The surface this binder covers is a largely hydrophobic stretch of helices, rich in alanine, valine and leucine, on a carboxymuconolactone decarboxylase family protein from Microbacteriaceae. The binder, a 76-residue minibinder, lays two helices across it.

Target: MEPVERLRRLAVDGEHSRSLAPRSLDGRSLALSRIAALIAVGGPEASFGSEVDAAISEGATAEEIVDVLAGVIPVAGMPRAVAAAPKLALALGYDDLLEAD

Starting binder: SEDSEEKFMEIMMMMMNVLMEVGEEQFEANGPDSEEAEEEYEKFQENLEKELEKFKEKFKERREERKKRKEEEEEE

Predicted starting complex, target first:
């Protein structure tokens, strides 16, 4: 069996297709993971905006992003999570959505 | 636009509620007799209030900028 056909069958049989993506995480999971990293390092507001936009484009919800904020607290610490909350809220609010009125 | 503003505040309040719940759970897990746990909980509450006030000020600024632009468009 050719390697391409084997990988294609894995994707059809419900396993992750590694030949179609360079990594096993889908784009939504990757974007959420990057948001978690930004929370942990205390990233700037603009970076939160970029990664939240990417997550939304991949189908993530605001509720899932709030879950990320809560879920990283044991790792990143409460002070980092508190500082990140307004940056995430602003990123989720989209200046473009407000202008679309 | 009013729907968008309500979603902003709803998201921020949702985040505040989540952080309050986790903060209370951590305080209870550390024991109410711990002086360090009480200090950390107080600092957490102060930081949370400060961040909420920062968000409210940024939100107010965006709302005033939008209102000003609409008034200028109508006067011309």
């Amino acid at each position: 069996m050719e390697p391409v056909e084997r990988l294609r069958r894995l994707a059809v049989d419900g396993e992750h297709s590694r030949s179609l993506a360079p990594r096993s995480l889908d784009g939504r999971s990757l974007a959420l993971s990057r948001i978690a990293a930004l929370i942990a390092v205390g990233g700037p507001e603009a970076s939160f905006g970029s990664e939240v936009d990417a997550a939304i484009s991949e189908g993530a919800t605001a509720e899932e992003i709030v879950d990320v904020l809560a879920g990283v607290i044991p790792v990143a610490g409460m002070p980092r999570a508190v500082a990140a909350a307004p940056k995430l809220a602003l990123a989720l609010g989209y200046d473009d959505l407000l202008e679309a009125d | 636009s009013e729907d968008s503003e309500e979603k902003f505040m709803e998201i921020m309040m949702m985040m505040m509620n989540v952080l309050m719940e986790v903060g209370e759970e951590q305080f209870e897990a550390n024991g109410p007799d711990s002086e360090e746990a009480e200090e950390e909980y107080e600092k957490f509450q102060e930081n949370l209030e400060k961040e909420l006030e920062k968000f409210k000020e940024k939100f107010k600024e965006r709302r005033e900028e939008r209102k000003k632009r609409k008034e200028e468009e109508e006067e011309e």

Nothing here has been measured in a lab: structures and binding outcomes alike are computed. Each round mutates the template, meaning the best design so far, and only a predicted improvement replaces it.

## Round 1: Leu19 and Glu51

Q: Leu19 in binder helix 1 touches target Leu69, Ala81 and Val82; Glu51 in helix 2 meets target Val82, Ala83 and Pro86. In which direction does Leu19Gly + Glu51Lys push predicted binding?

A: Downward. The variant cannot be placed reliably on the target. Glycine may leave a hydrophobic gap, though the charge reversal could also matter.

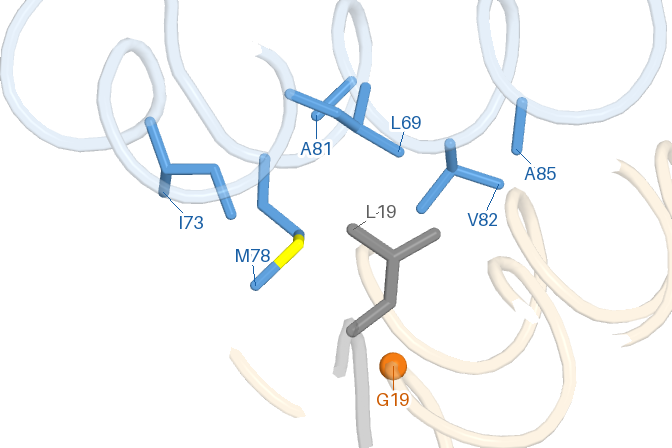
Leu19Gly overlaid on the template's pose, with the old side chain gray, the new residue orange, and target residues including Leu69, Ala81 and Val82 blue. Dashes in these pictures mark polar contacts in a single prediction; the discussion ignores those that don't recur across predictions.

## Round 2: Phe44 and Arg66

Q: In helix 2, Phe44 covers target Met78 and Val82, while Arg66 touches target Leu98 and forms a salt bridge with Asp101. Does Phe44Glu + Arg66Glu lose affinity?

A: Yes, predicted affinity is lost. No dependable pose emerges. Either glutamate could be at fault, one facing hydrophobic residues and the other a like charge.

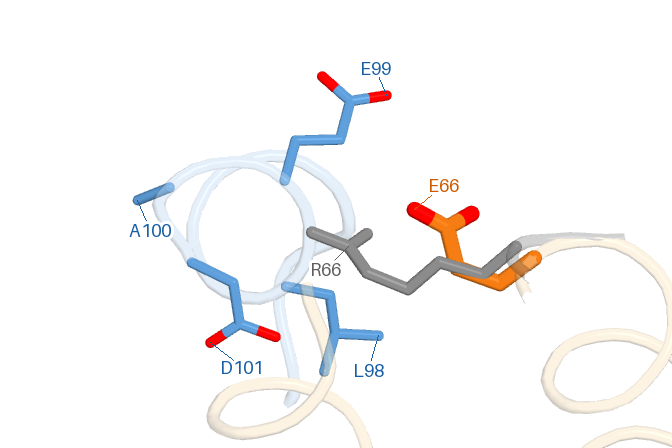
Arg66Glu overlaid on the template's pose, near target Leu98 and Asp101.

## Round 3: Val22 and Leu48

Q: Val22 in helix 1 rests against target Ile73 and Met78, and Leu48 in helix 2 against target Val82. Does Val22Gly + Leu48Met weaken binding?

A: Yes, it is predicted to. The binder's placement is uncertain. Glycine may cost both packing and helix stability, but methionine's share is unknown.

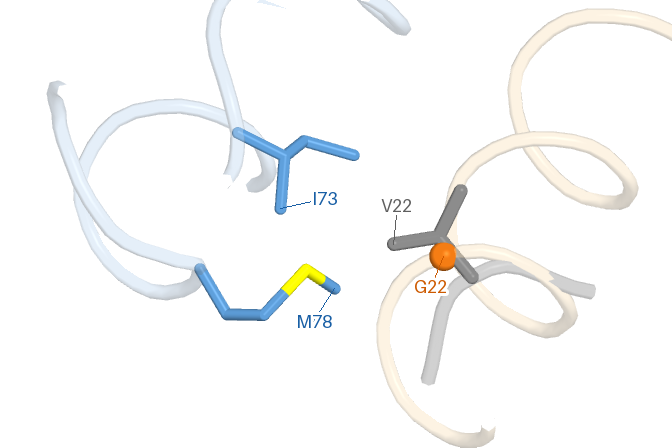
Val22Gly beside target Ile73 and Met78.

## Round 4: Met15

Q: Met15, midway along helix 1, nestles among target Val66, Leu69, Ala85, Leu88 and Ala89. Is predicted binding lower or higher after Met15Lys?

A: Lower. No convincing complex forms, probably because this nonpolar pocket cannot compensate for burying a charge.

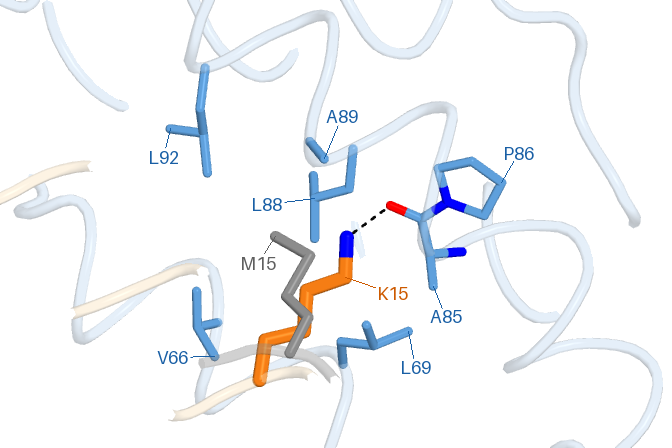
Met15Lys among target Val66, Leu69, Ala85 and Leu88.

## Round 5: Phe8 and Phe55

Q: Phe8 in helix 1 contacts target Ala89, Leu90 and Gly93; Phe55 in helix 2 contacts target Pro86, Ala89 and Leu90. Is Phe8Tyr + Phe55Tyr predicted to be the better binder?

A: No, it is predicted worse. Its pose is unresolved. Either added hydroxyl might crowd the interface or be buried without a partner.

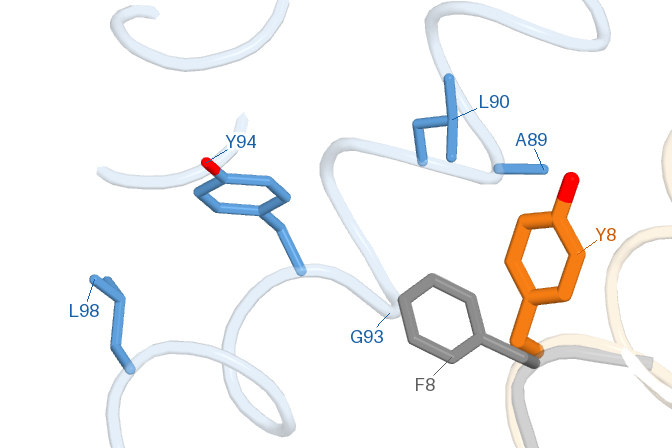
Phe8Tyr near target Ala89, Leu90 and Gly93.

## Round 6: Phe44 and Phe55

Q: These helix 2 rings cover the target around Met78 and Pro86, respectively. Does Phe44Ser + Phe55Val enhance binding?

A: No, it reduces predicted binding. There is no trustworthy pose to inspect, but losing both rings plausibly removes too much hydrophobic surface.

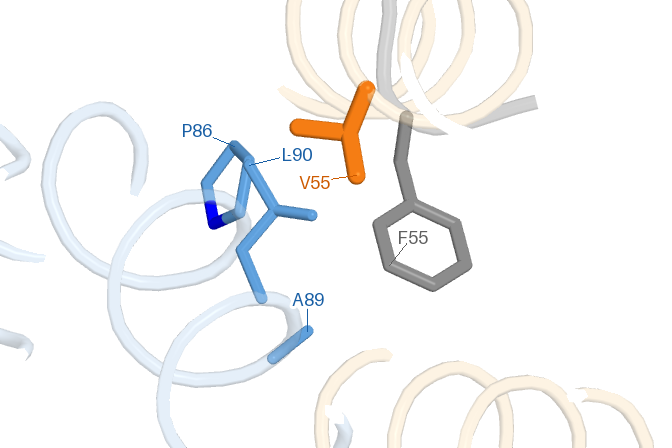
Phe55Val beside target Pro86, Ala89 and Leu90.

## Round 7: Ser4 and Asn47

Q: Ser4 in helix 1 only grazes target Leu97, as Asn47 in helix 2 does target Val82. In which direction does Ser4Ala + Asn47Gln push predicted binding?

A: Sharply upward, and both mutations enter the template. Ala4 packs against target Leu97, while Gln47 meets target Val82 and hydrogen-bonds to the backbone of Pro79. Binder Phe8 trades target Ala89 for Tyr94, and binder Arg66 loses its salt bridge. Glutamine's longer reach and alanine's preference for helices may both contribute.

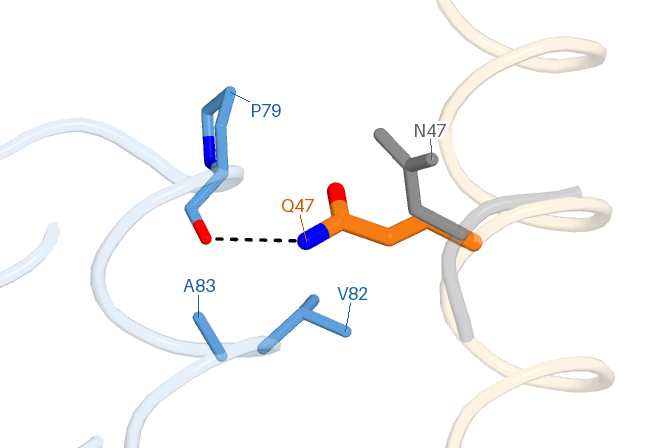
Asn47Gln near target Pro79, Val82 and Ala83.

## Round 8: Met15 and Phe44

Q: Met15 fills the target pocket containing Leu69, and Phe44 spans target Met78 and Val82. Does Met15Ile + Phe44Val lose affinity?

A: Yes, a large loss is predicted. Ile15 stays in the pocket but misses Leu69, and Val44 keeps only Met78. Valine may be too small to replace the ring, though this pair alone cannot assign blame.

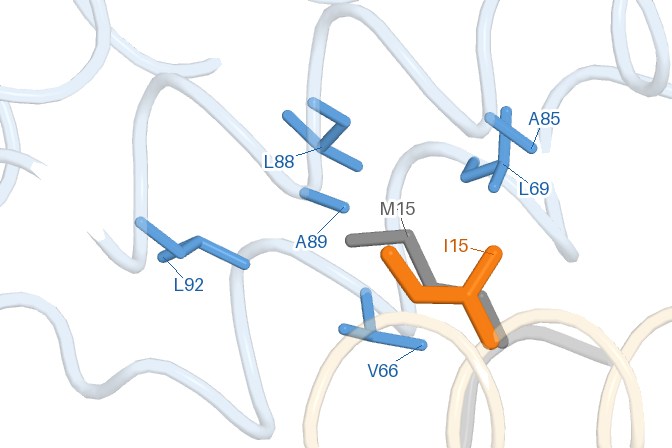
Met15Ile among target Val66, Leu69, Ala85 and Leu88.

## Round 9: Leu19

Q: Leu19 faces target Leu69, Ala81 and Val82. Does Leu19Ile weaken binding?

A: Yes, the predicted drop is steep. The binder finds no reliable placement. Isoleucine matches leucine in size but branches nearer the backbone, so shape probably matters here.

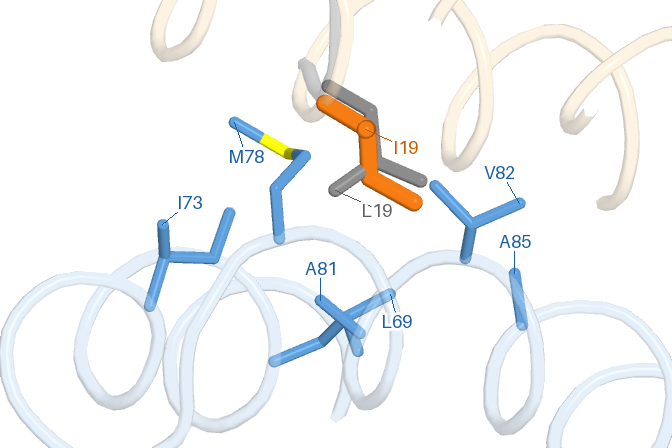
Leu19Ile near target Leu69, Ala81 and Val82.

## Round 10: Lys7 and Leu19

Q: In helix 1, Lys7 touches target Asp96, and Leu19 sits between target Leu69 and Val82. Is predicted binding lower or higher after Lys7Glu + Leu19Tyr?

A: Much lower. The complex is poorly defined. Tyrosine may overfill leucine's site, and glutamate may repel Asp96.

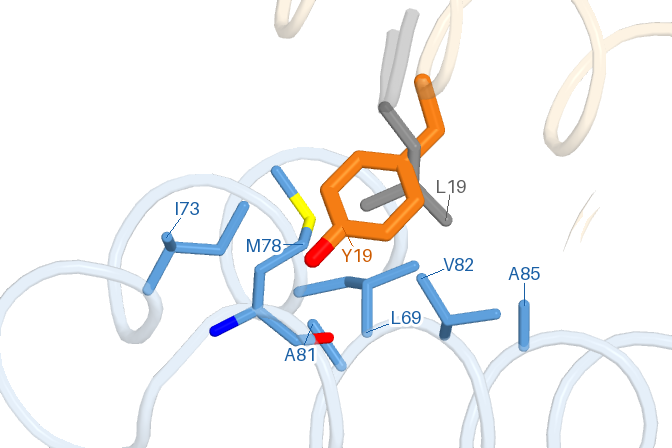
Leu19Tyr overlaid on the template's pose, near target Leu69, Ala81 and Val82.

## Round 11: Phe8

Q: Phe8 now lies against target Leu90, Gly93, Tyr94 and Leu97. Is Phe8Ala predicted to be the better binder?

A: Yes, it is predicted better and becomes the template. Ala8 hardly reaches the target, and binder Lys7 leaves Asp96 on the target. However, binder Ala4, Met12 and Phe59 gain target Tyr94, Ala85 and Leu90, respectively. Removing the ring may let its neighbors settle closer.

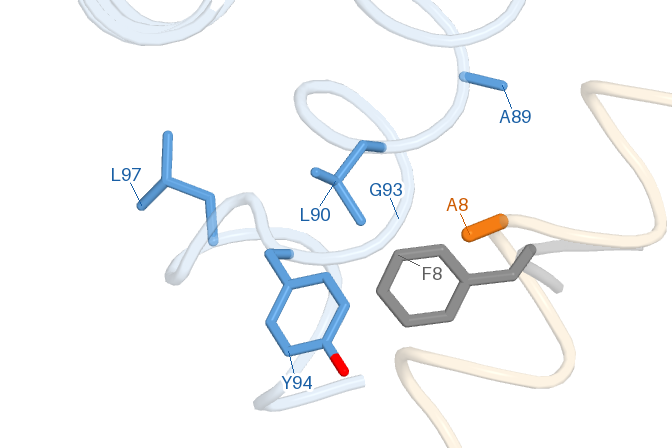
Phe8Ala near target Leu90, Gly93, Tyr94 and Leu97.

## Round 12: Phe55

Q: Phe55 covers target Pro86, Ala89 and Leu90. Does Phe55Ile enhance binding?

A: No, it reduces predicted binding. Ile55 loses Ala89, although binder Glu51 picks up target Ala83. A broad ring seems to span this patch better than a branched chain.

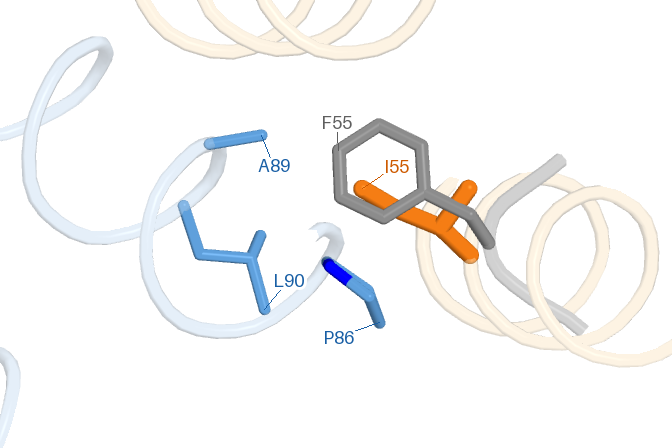
Phe55Ile beside target Pro86, Ala89 and Leu90.

## Round 13: Asp3 and Lys7

Q: Early in helix 1, Asp3 has no lasting contact and Lys7 touches target Gly93. In which direction does Asp3Glu + Lys7Arg push predicted binding?

A: Nowhere much, so the template stays. Glu3 remains free, Arg7 adds a hydrogen bond to Gly93's backbone, and binder Phe59 gains target Tyr94. A bond at the rim may offer little over one to water.

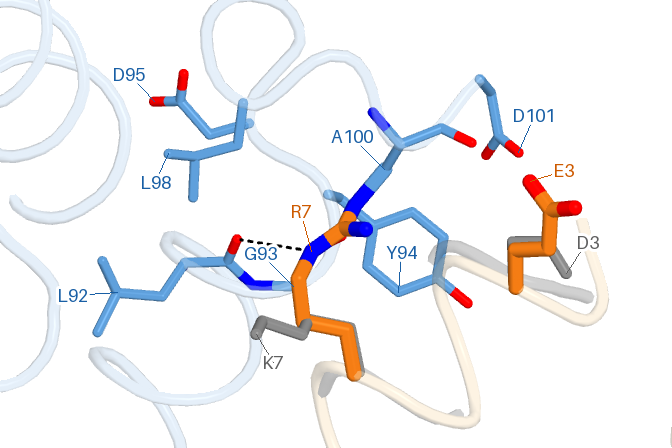
Asp3Glu + Lys7Arg near target Gly93, Tyr94 and Asp95.

## Round 14: Met15 and Gly23

Q: Met15 reaches target Leu69 in its pocket, while Gly23, further along helix 1, skims target Met78. Does Met15Ile + Gly23Ala lose affinity?

A: No, predicted affinity is roughly preserved, and neither mutation is kept. Ala23 still only skims Met78, and binder Ile15 and Leu19 both lose Leu69. Isoleucine's remaining hydrophobic contacts apparently suffice.

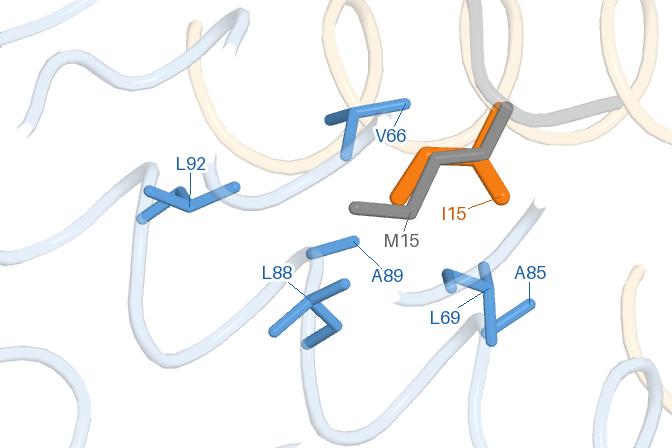
Met15Ile among target Val66, Leu69, Leu88 and Ala89.

## Round 15: Ala8 and Ile11

Q: In helix 1, Ala8 brushes target Ala89, Leu90 and Gly93, and Ile11 rests on target Ala89 and Leu92. Does Ala8Pro + Ile11Leu weaken binding?

A: Yes, in the prediction it does. Pro8 meets Gly93 and Leu11 keeps the same partners, but binder Ala4 and Phe59 lose target Tyr94 and Leu90. Proline may distort the helix, though leucine cannot be cleared.

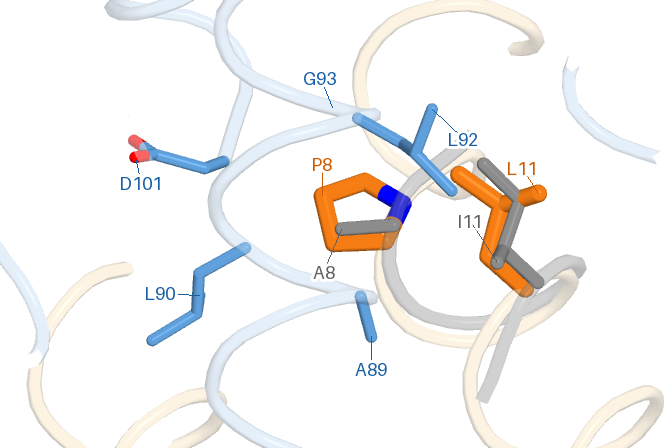
Ala8Pro + Ile11Leu near target Ala89, Leu92 and Gly93.

## Round 16: Met15 and Glu51

Q: Met15 occupies the pocket lined by target Leu69 and Leu88, and Glu51 touches target Val82. Is predicted binding lower or higher after Met15Glu + Glu51Arg?

A: Lower. Glu15 loses Leu88, and Arg51 adds target Ala83. Helix 1 gains some packing, but binder Gln47 lets go of target Pro79 and Val82, hydrogen bond included. Both the buried charge and that loss are plausible causes.

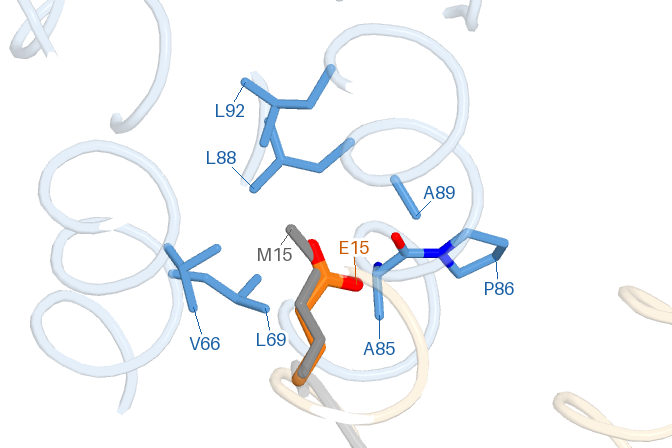
Met15Glu among target Val66, Leu69, Ala85 and Leu88.

## Round 17: Phe59 and Glu76

Q: Phe59 in helix 2 leans on target Leu90, while Glu76 at the binder's tail makes no stable contact. Is Phe59Val + Glu76Asn predicted to be the better binder?

A: Yes, it is predicted better, and both mutations join the template. Val59 scarcely reaches Leu90, and Asn76 stays free. Binder Arg62 gains a salt bridge to target Glu45 and trades its hydrogen bond with target Tyr94 for packing, while binder Met15 loses target Ala89. Valine may give Arg62 room, but neither mutation is tested alone.

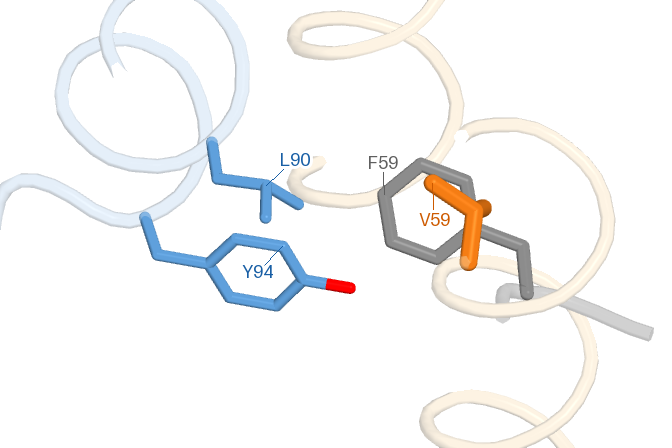
Phe59Val near target Leu90 and Tyr94.

## Round 18: Ser1 and Gln47

Q: The binder's terminal Ser1 makes a backbone hydrogen bond to target Glu99; Gln47 bonds to target Pro79 and touches Val82. Does Ser1Pro + Gln47Met enhance binding?

A: No, it reduces predicted binding. Pro1 disengages, Met47 keeps only Val82, and packing shifts elsewhere. Neither replacement preserves its hydrogen bond, which may explain the decline.

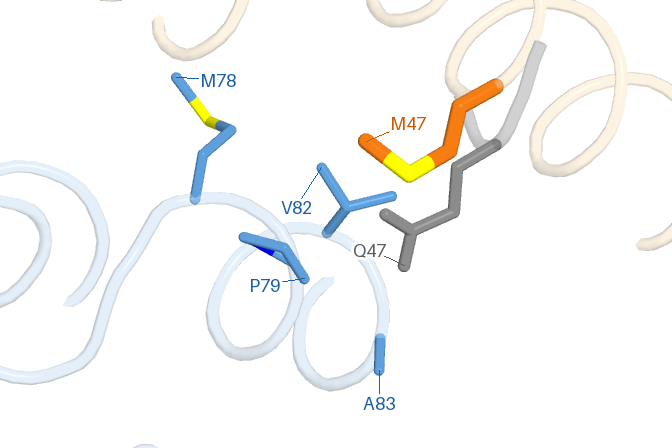
Gln47Met near target Pro79 and Val82.

## Round 19: Met15

Q: Met15 now contacts target Val66, Leu69, Ala85 and Leu88. In which direction does Met15Ile alone push predicted binding?

A: Nowhere; it essentially stays put, as does the template. Ile15 exchanges Leu69 for target Ala89, and binder Leu19 also loses Leu69. The pocket seems to accept either hydrophobic residue, which points to Phe44Val as the problem in round 8, albeit on an earlier template.

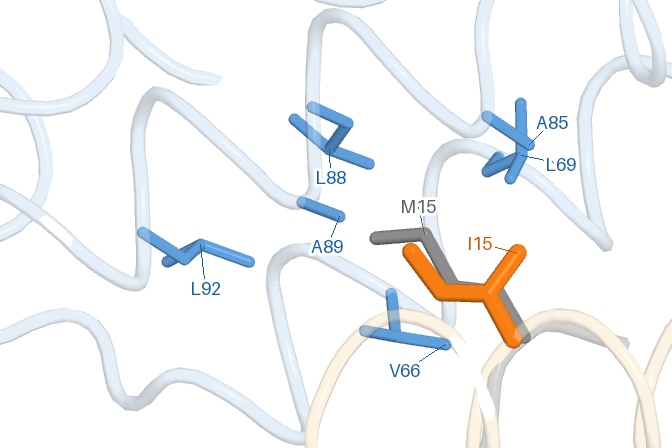
Met15Ile among target Val66, Leu69, Leu88 and Ala89.

## What this target wants

The best design comes from round 17 and carries Ser4Ala + Phe8Ala + Asn47Gln + Phe59Val + Glu76Asn. It is predicted to bind far better than the start, with a confidently modelled interface.

Final binder: SEDAEEKAMEIMMMMMNVLMEVGEEQFEANGPDSEEAEEEYEKFQEQLEKELEKFKEKVKERREERKKRKEEEEEN

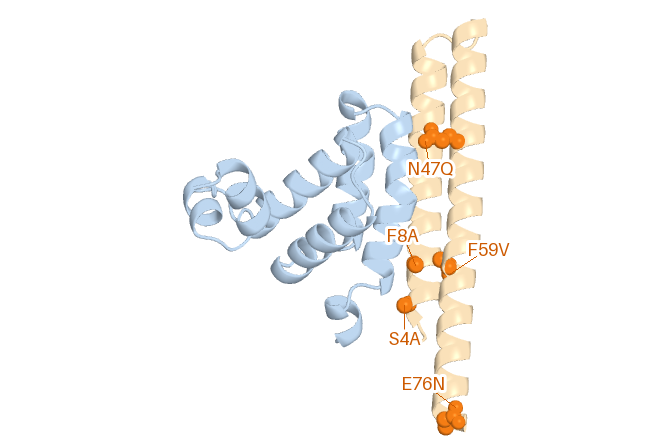
The final complex, with the target pale blue, the binder pale orange and side chains that differ from the start as orange spheres.

The predictions favor a hydrophobic core of binder Ile11, Met12, Met15, Leu19, Val22, Phe44, Leu48 and Phe55, covering the target from Val66 to Leu92. Single mutations support leucine at 19, phenylalanine at 55, and methionine or isoleucine at 15. The case for a ring at 44 is indirect.

Around that core, they favor alanine at binder position 8 and, on paired evidence, alanine at 4, valine at 59 and a glutamine at 47 that reaches the backbone of target Pro79. Binder Lys58 and Arg62 pair with target Glu45 in the model, though neither is varied.

They disfavor charge at binder position 15 and isoleucine at 19 or 55. Paired mutations also caution against glycine in the core, small or charged residues at 44, and proline at 8.